Nanobody mutations against a GS catalytic domain-containing protein

Target sequence: MMESVVASILELTNQSLYMLTAVNDFDRFVPHFMAPVNISWGGNNRTTLLRIPNSPKANKRIEFRLPSSNAAPELVIIFLLTATLEGLKIKKAYKKIYGSAYDKQYGLTPLLANLIEAKKCFRFIEIIANYTS

Starting nanobody, numbered sequentially like the target: QVKLQQSGGGLVQPGGSLRLSCAASESISGPSAMGWYRQAPGNQRELVATIINDILLLYADSVKGRFTISRDNAKNTVYLQMNNLEPGDTAVYYCNLLILDPTGRLLNYWGQGTQVTVSS

Here is the predicted structure of the unmutated complex.
């Protein structure tokens, strides 16, 4: 369950960035103040897009760390709700990042760099249509 | 109709802590998010923290590391532990439940609001 949800969010984030970001959010995809810059997950790791904070097993949850304070929170929540449902269908597993996700040795896929690329790659509408029709 | 009953809040000094609670009147089936928004005078209501499908956490940038959202599934209750409070955290805090129904509509439910005041 948790691994499938991680995989779903990691697969869907770049194709959904157009709905998850506002004009200035892309400037925040830099290593300043430990912001995420790529498609990655780790445990209590503040360099990755998805972080699983230290907690007892019954309370383990996944923190989505994309800087999106300038975007409509409802759109981010819809994305996360939908990605949770799609996770039940996805079988791909992503390797856990134990060190700094900024280290290029991991070969991680970057987050899209700007709104133009986010628009070109935007496909999340097709997934939403499956749930709204 | 789901009803949200809030408790907690009050006046606290800077650096202090508070814990907010919100109980839903019934268990929630299907995709949902339950959490907290806040509104200070003259400002728009803003997201603070939410738990999505009991597996995902989303926090506002301004509260990361200081606030912790948690859930007691047996009681249909979410909690917001607020530590290291600052005057800028002063606001009315609203519990929110967002449900994606089977027809694809988003249903919003709001609690009555709880005042949090951080002042020396």
């Amino acid at each position: 369950m948790m691994e499938s949800v991680v995989a779903s969010i990691l697969e869907l984030t770049n194709q959904s960035l157009y709905m998850l970001t506002a004009v200035n959010d892309f400037d925040r995809f830099v290593p300043h103040f430990m912001a995420p810059v790529n498609i990655s997950w780790g445990g209590n790791n503040r360099t990755t897009l998805l972080r699983i904070p230290n907690s007892p097993k019954a309370n383990k949850r996944i923190e989505f760390r994309l800087p999106s304070s300038n975007a409509a929170p409802e759109l981010v929540i819809i994305f996360l709700l939908t990605a949770t449902l799609e996770g039940l269908k996805i079988k791909k597993a992503y390797k856990k990042i134990y060190g700094s996700a900024y280290d290029k040795q991991y070969g991680l896929t970057p987050l899209l760099a700007n709104l133009i690329e986010a628009k070109k790659c935007f496909r999340f509408i097709e997934i939403i249509a499956n749930y709204t029709s | 109709q789901v009803k949200l009953q809030q408790s907690g809040g009050g006046l606290v000094q800077p650096g202090g802590s508070l814990r907010l609670s919100c109980a839903a009147s019934e268990s929630i089936s299907g995709p949902s998010a339950m959490g907290w928004y806040r509104q200070a005078p003259g400002n728009q209501r803003e997201l603070v923290a939410t738990i999505i499908n009991d597996i995902l956490l989303l926090y506002a940038d301004s509260v990361k590391g200081r606030f912790t959202i948690s859930r007691d599934n047996a009681k249909n209750t979410v909690y917001l532990q607020m530590n290291n409070l600052e005057p800028g955290d002063t606001a009315v805090y609203y519990c929110n439940l967002l449900i994606l129904d089977p027809t694809g509509r988003l249903l919003n439910y709001w609690g009555q609001g709880t005042q949090v005041t951080v002042s020396s």

All structures and effects described here come from computation, not from experiment.

Q: Would the I52V+G104F variant outcompete the starting design for the target?

A: Yes, it is predicted to. In CDR3, G104 only grazes the target, whereas F104 rests against the target's helical I128, Y131 and T132, plausibly burying more nonpolar surface. In CDR2, the smaller V52 gives up target I77 but keeps L80 and L81. Neither mutation is tested alone. The pair becomes the template, the best design so far, on which the next trial builds.

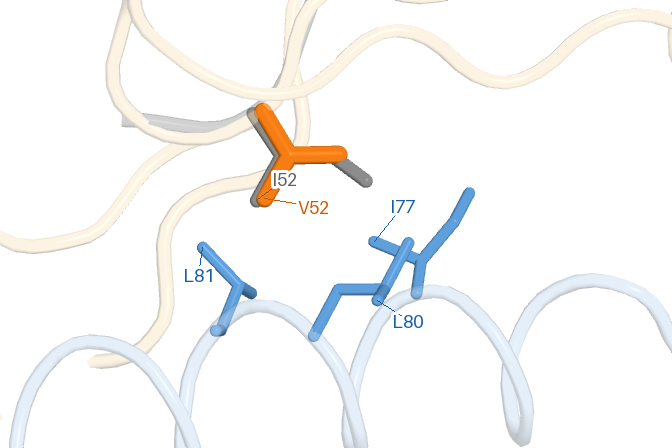
I52V beside target I77, L80 and L81, with the old side chain gray, the new one orange and target residues blue. The close-ups each come from a single predicted structure, whose polar contacts are dashed; a bond that most other predictions lack is treated as absent in the text.

Q: Does binding get worse or better with L58F+L106F?

A: Worse, by prediction. In CDR2, F58 keeps target V76 but trades L80 for F64, while in CDR3, F106 adds target L81 to I78. Meanwhile, the binder's L100 loses target L81 and its F104 loses target I128. The rigid rings may displace useful neighbours, and the template stays.

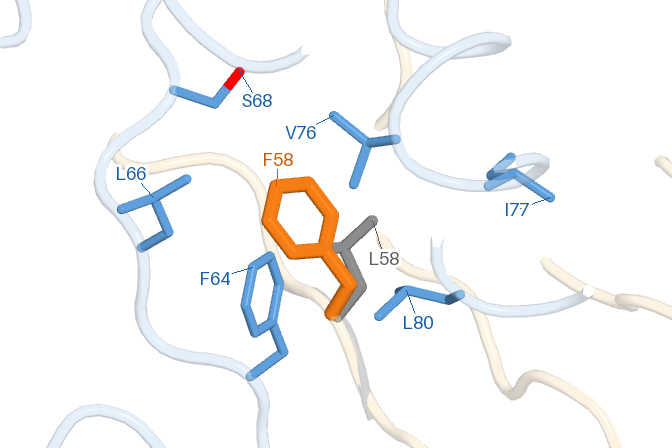
L58F near target F64, V76 and L80.

Q: How does P31Q+L57R stack up against the template?

A: Far behind in the model, which finds no reliable placement for it. The template's P31, in CDR1, only brushes target L81 and L85. Its L57, in CDR2, lies along target R61, I62 and E63, with backbone hydrogen bonds to I62 and F64 like those between paired strands. Arginine might be repelled by target R61, though losing the proline could also loosen CDR1.

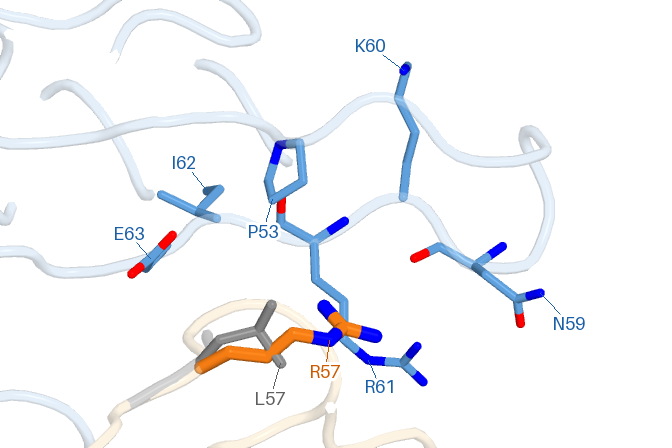
L57R laid onto the template's pose, near target R61, I62 and E63.

Q: Does A33G+I55V help or hurt?

A: It hurts predicted binding badly. In CDR2, V55 keeps the backbone hydrogen bond to target I62 but loses isoleucine's side-chain contacts with M2, V5 and I62. CDR1 position 33 hardly meets the target either way, although glycine could make that loop floppier. The contacts cannot apportion the loss.

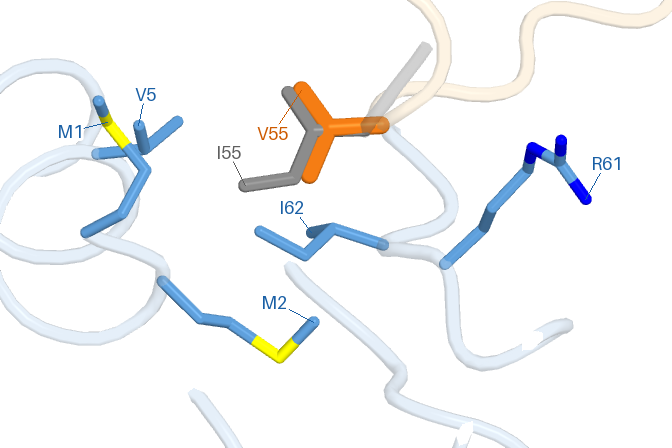
I55V beside target M2, V5 and I62.

Q: Would D54K+L57P+F104G bind less well than the template?

A: Yes, much less well in the prediction, and the binder shifts. In CDR2, K54 loses aspartate's salt bridge and hydrogen bond to target R61, bringing in a like charge instead. P57, having no backbone NH to donate, loses the pairing with target I62 and F64. G104 gives up the ring's packing on the target helix. Any of these could be costly.

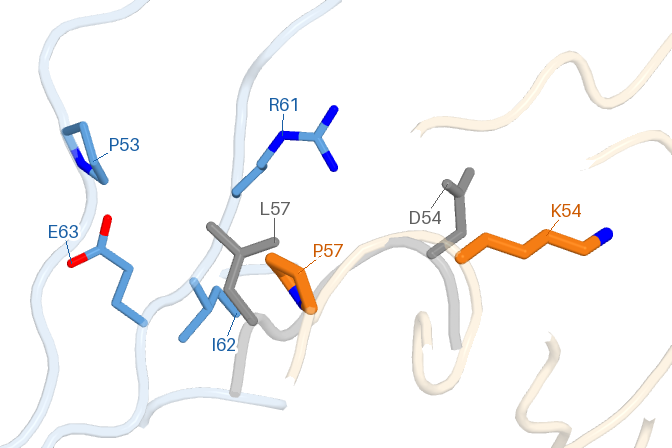
L57P and D54K near target R61, I62 and E63.

Q: Would S32A+D54S outcompete the template?

A: No, it is expected to lose by a wide margin. CDR1 position 32 just skims target L81 before and after. S54 keeps the backbone hydrogen bond with target R61 but cannot form the salt bridge, and the binder's I51 and I55 lose target R61 and V5, respectively. The damage may come from that wider loosening, or from an effect of A32 on its own loop.

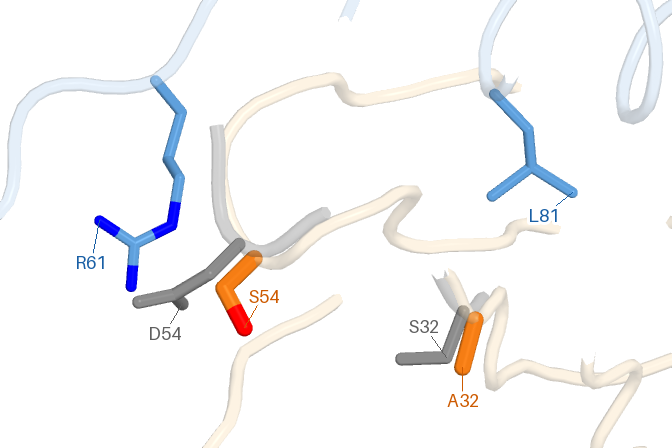
D54S and S32A with target R61 and L81.

Q: Is binding worse or better with V52Y+N53L?

A: Far worse, according to the model, with no dependable pose. The template's V52 sits against target L80 and L81, where tyrosine may be too large. Its CDR2 neighbour N53 hydrogen-bonds to target T84, which a leucine side chain cannot do. Both explanations remain inferences.

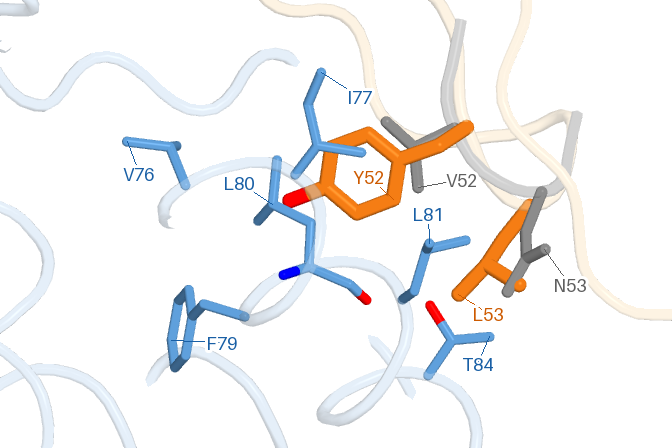
V52Y and N53L laid onto the template's pose, near target L80, L81 and T84.

Q: How does N53S+I55V+L56I compare with the template?

A: It comes out ahead in predicted binding. S53 preserves the hydrogen bond to target T84 with a smaller side chain. V55 keeps target I62 but loses M2 and V5, and I56 holds target V5, I9 and L80 while releasing I62. The binder's V52 gains target I77, hinting that CDR2 settles differently, though the contacts do not really explain the gain. Evidently V55 can be tolerated in this company. All three mutations enter the template.

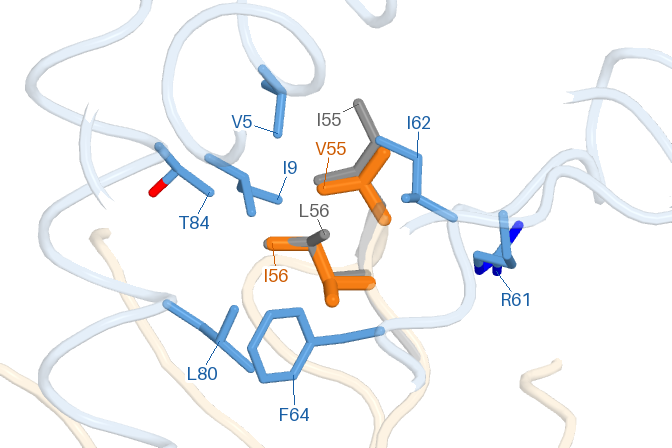
L56I and I55V among target V5, I9, I62 and L80.

Q: Does L57P+F104G help or hurt?

A: It hurts greatly in the model, and the binder adopts a different pose. P57 abandons the backbone pairing with target I62 and F64 and ends up loosely near Y131 and T132. G104 has no lasting contact, where phenylalanine touched target T82, I128, Y131 and T132. This pair is thus damaging even with the binder's D54 intact.

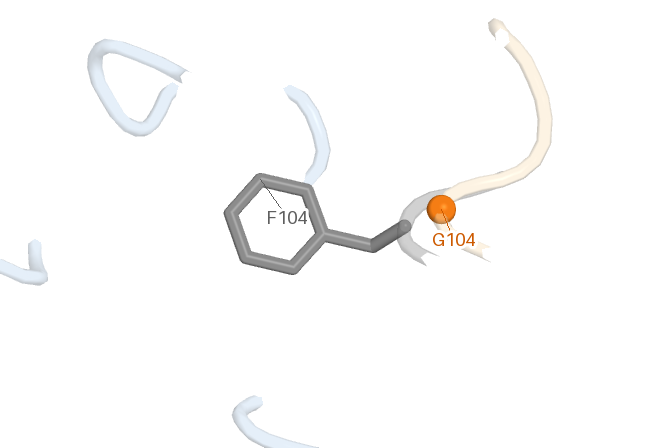
F104G with the template binder laid onto the new pose, and no target residue close enough to draw.

Q: Would V55F+F104I bind less well than the template?

A: Yes, far less well, as computed. F55 reaches target M2, V5 and R61, but the binder's D54 loses its backbone hydrogen bond to target R61, and its I56 loses target V5. I104 retains target I128 and Y131 but not T82 or T132. A ring may crowd position 55, and isoleucine may cover too little at 104.

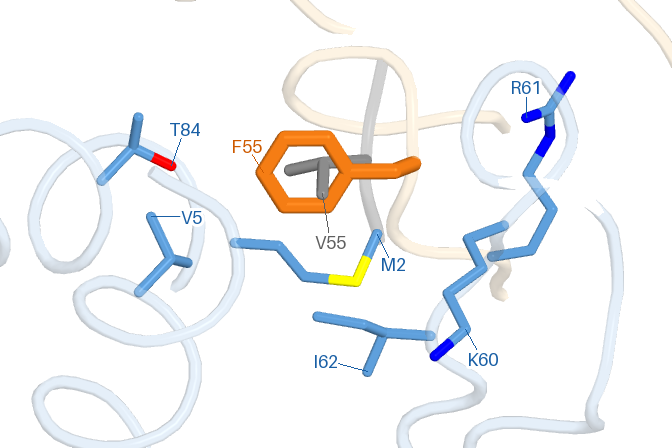
V55F near target M2, V5, R61 and I62.

Q: Would V55M+L98A outcompete the template?

A: Yes, the prediction says it would. M55 reaches target M2 and V5 while keeping its backbone bond to I62, and its flexible chain plausibly fits without crowding. In CDR3, A98 gives up leucine's contact with target I77, which the binder's V52 also loses. However, the binder's I56, L100 and L106 gain target I62, I78 and E74, respectively. Either mutation could drive the gain, and both join the template.

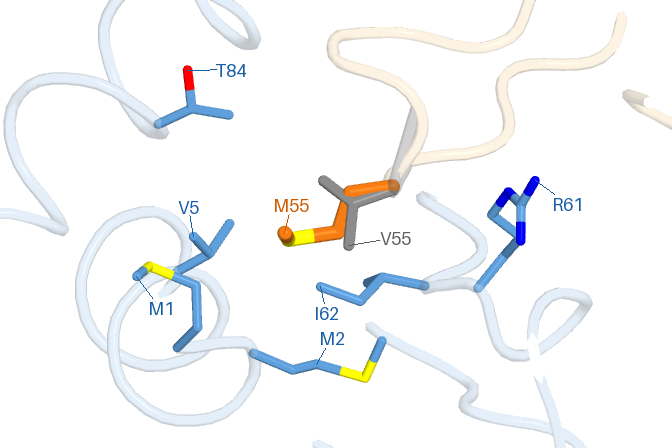
V55M beside target M2, V5 and I62.

Q: Does binding get worse or better with A33L+I56D?

A: Much worse, by prediction, and no trustworthy pose emerges. The template's I56 nestles among target V5, I9, I62 and L80, a greasy pocket where burying aspartate's charge should be costly. A33 lies at the fringe of target I77, and leucine there may add crowding.

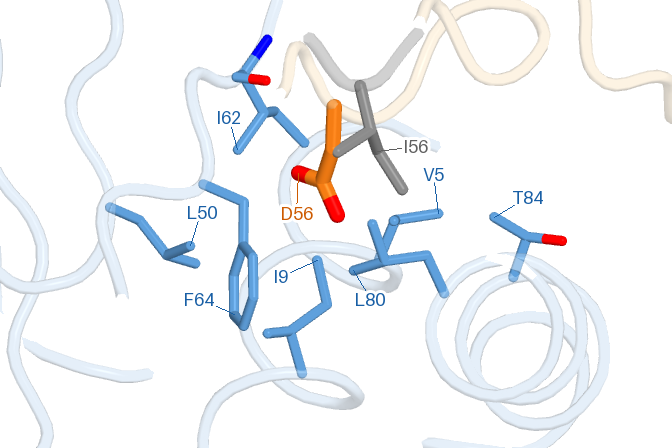
I56D laid onto the template's pose, among target V5, I9, I62 and L80.

Q: How does D54E+P102L stack up against the template?

A: Roughly level in the model, so the template stays. The longer E54 keeps the negative charge yet loses both salt bridge and hydrogen bond to target R61. In CDR3, L102 only skirts target Y131 and T132, much as proline skirted T132. The salt bridge appears dispensable here.

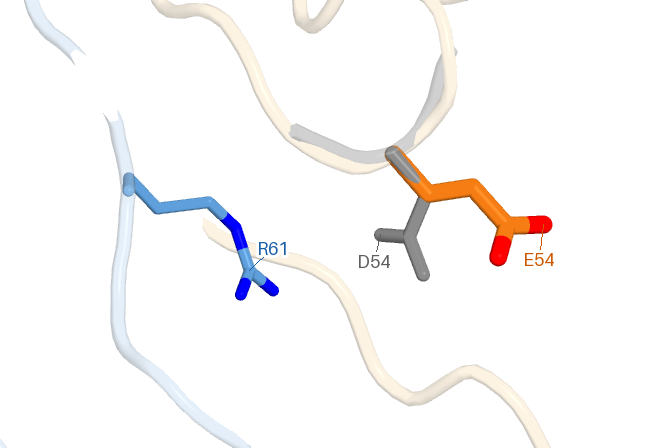
D54E beside target R61.

Q: Does D54N+N108G help or hurt?

A: Neither, as far as the prediction shows, and it is not adopted. N54 resembles aspartate in shape and hydrogen-bonds to target R61 without a charge. CDR3 position 108 makes no stable target contact either way. This suggests that the lost salt bridge alone does not explain the earlier drop with S32A+D54S.

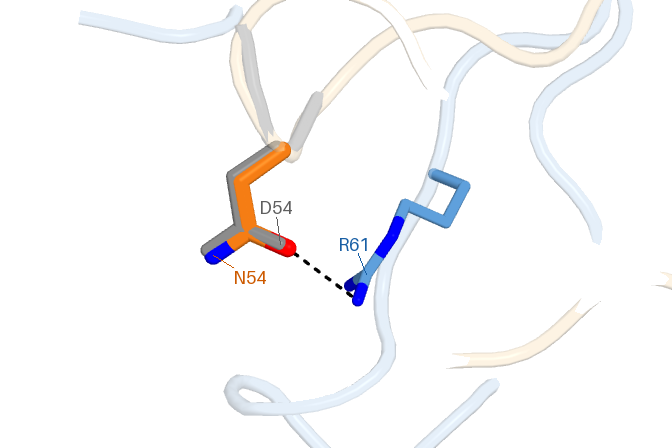
D54N beside target R61.

Q: Would I56L+F104G bind less well than the template?

A: Yes, less well in the model. L56 touches the same target residues as isoleucine, while G104 loses the ring's packing against target T82, L85, I128, Y131 and T132, the more visible cost. The binder's S53 also loses its hydrogen bond to target T84, and its M55 loses target M2. The drop is milder than with L57P+F104G, suggesting that proline did harm of its own.

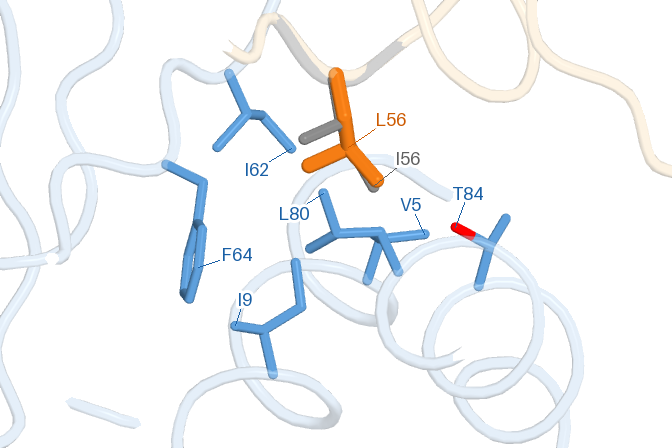
I56L among target V5, I9, I62 and L80.

Q: Would T50N+L58I outcompete the template?

A: Probably not, as they are predicted to be evenly matched. In CDR2, N50 retains only a glancing touch on target I77, while I58 exchanges target V76 for F64 and L80. The changes may be minor or may offset each other, and the template is kept.

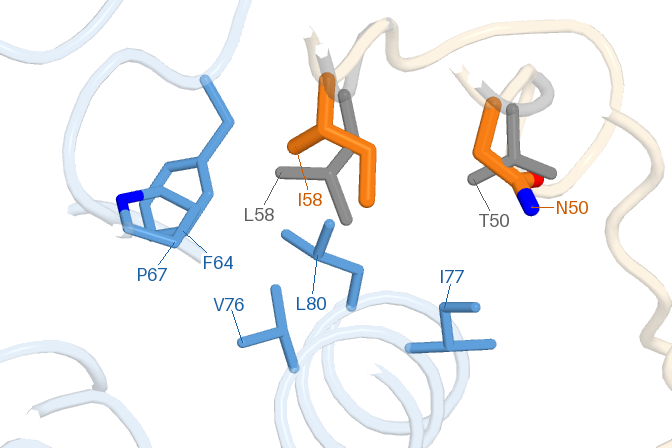
L58I and T50N near target F64, V76, I77 and L80.

Q: Is binding worse or better with S53N+I56M?

A: Worse, as modelled. N53 touches target L81 and T84 but lacks serine's hydrogen bond to T84. Asparagine made that bond in an earlier template, so its surroundings seem to matter. M56 meets the same target residues as isoleucine, perhaps less snugly, and the binder's M55 loses target M2.

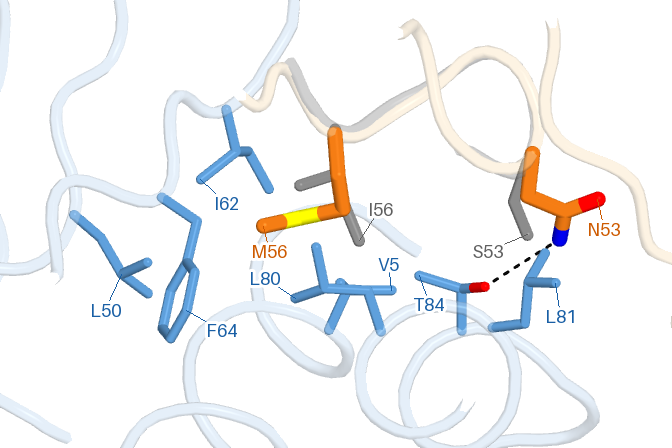
I56M and S53N near target V5, I62, L80, L81 and T84.

Q: Which design is best overall?

A: The template formed by V55M+L98A, which is predicted to bind far better than the start, with a confidently modelled interface. Relative to the start, it carries I52V+N53S+I55M+L56I+L98A+G104F.

Final sequence: QVKLQQSGGGLVQPGGSLRLSCAASESISGPSAMGWYRQAPGNQRELVATIVSDMILLYADSVKGRFTISRDNAKNTVYLQMNNLEPGDTAVYYCNLAILDPTFRLLNYWGQGTQVTVSS

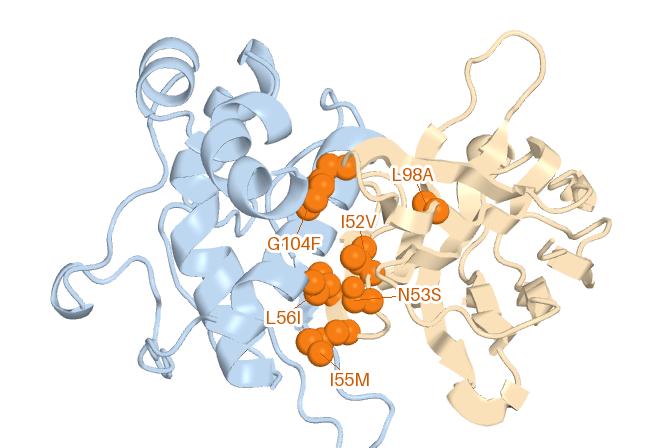
The final complex, with the target pale blue, the binder pale orange and the side chains that differ from the start as orange spheres.

Q: What does this target want from a binder?

A: The predictions favor a CDR2 that pairs with the target's strand, through the backbones of binder positions 55 and 57 and target I62 and F64. Around that pairing, they favor a compact valine at 52 against target L80 and L81, a small hydrogen-bonding residue at 53 for target T84, a flexible methionine at 55 for target M2 and V5, and isoleucine at 56 in the nonpolar pocket. Position 54, facing target R61, accepts aspartate, asparagine or glutamate.

In CDR3, they favor phenylalanine at 104 against target I128, Y131 and T132, supported by leucines at 100 and 106 near target I78. In the framework, the binder's Y37 and L47 cover target P73, and its D61 forms a salt bridge with target R28.

The predictions argue against proline or arginine at binder position 57, a charge at 56, lysine or serine at 54, rings at 52, 55, 58 or 106, and shrinking 104. Every trial combined mutations, so these preferences for single positions are inferences.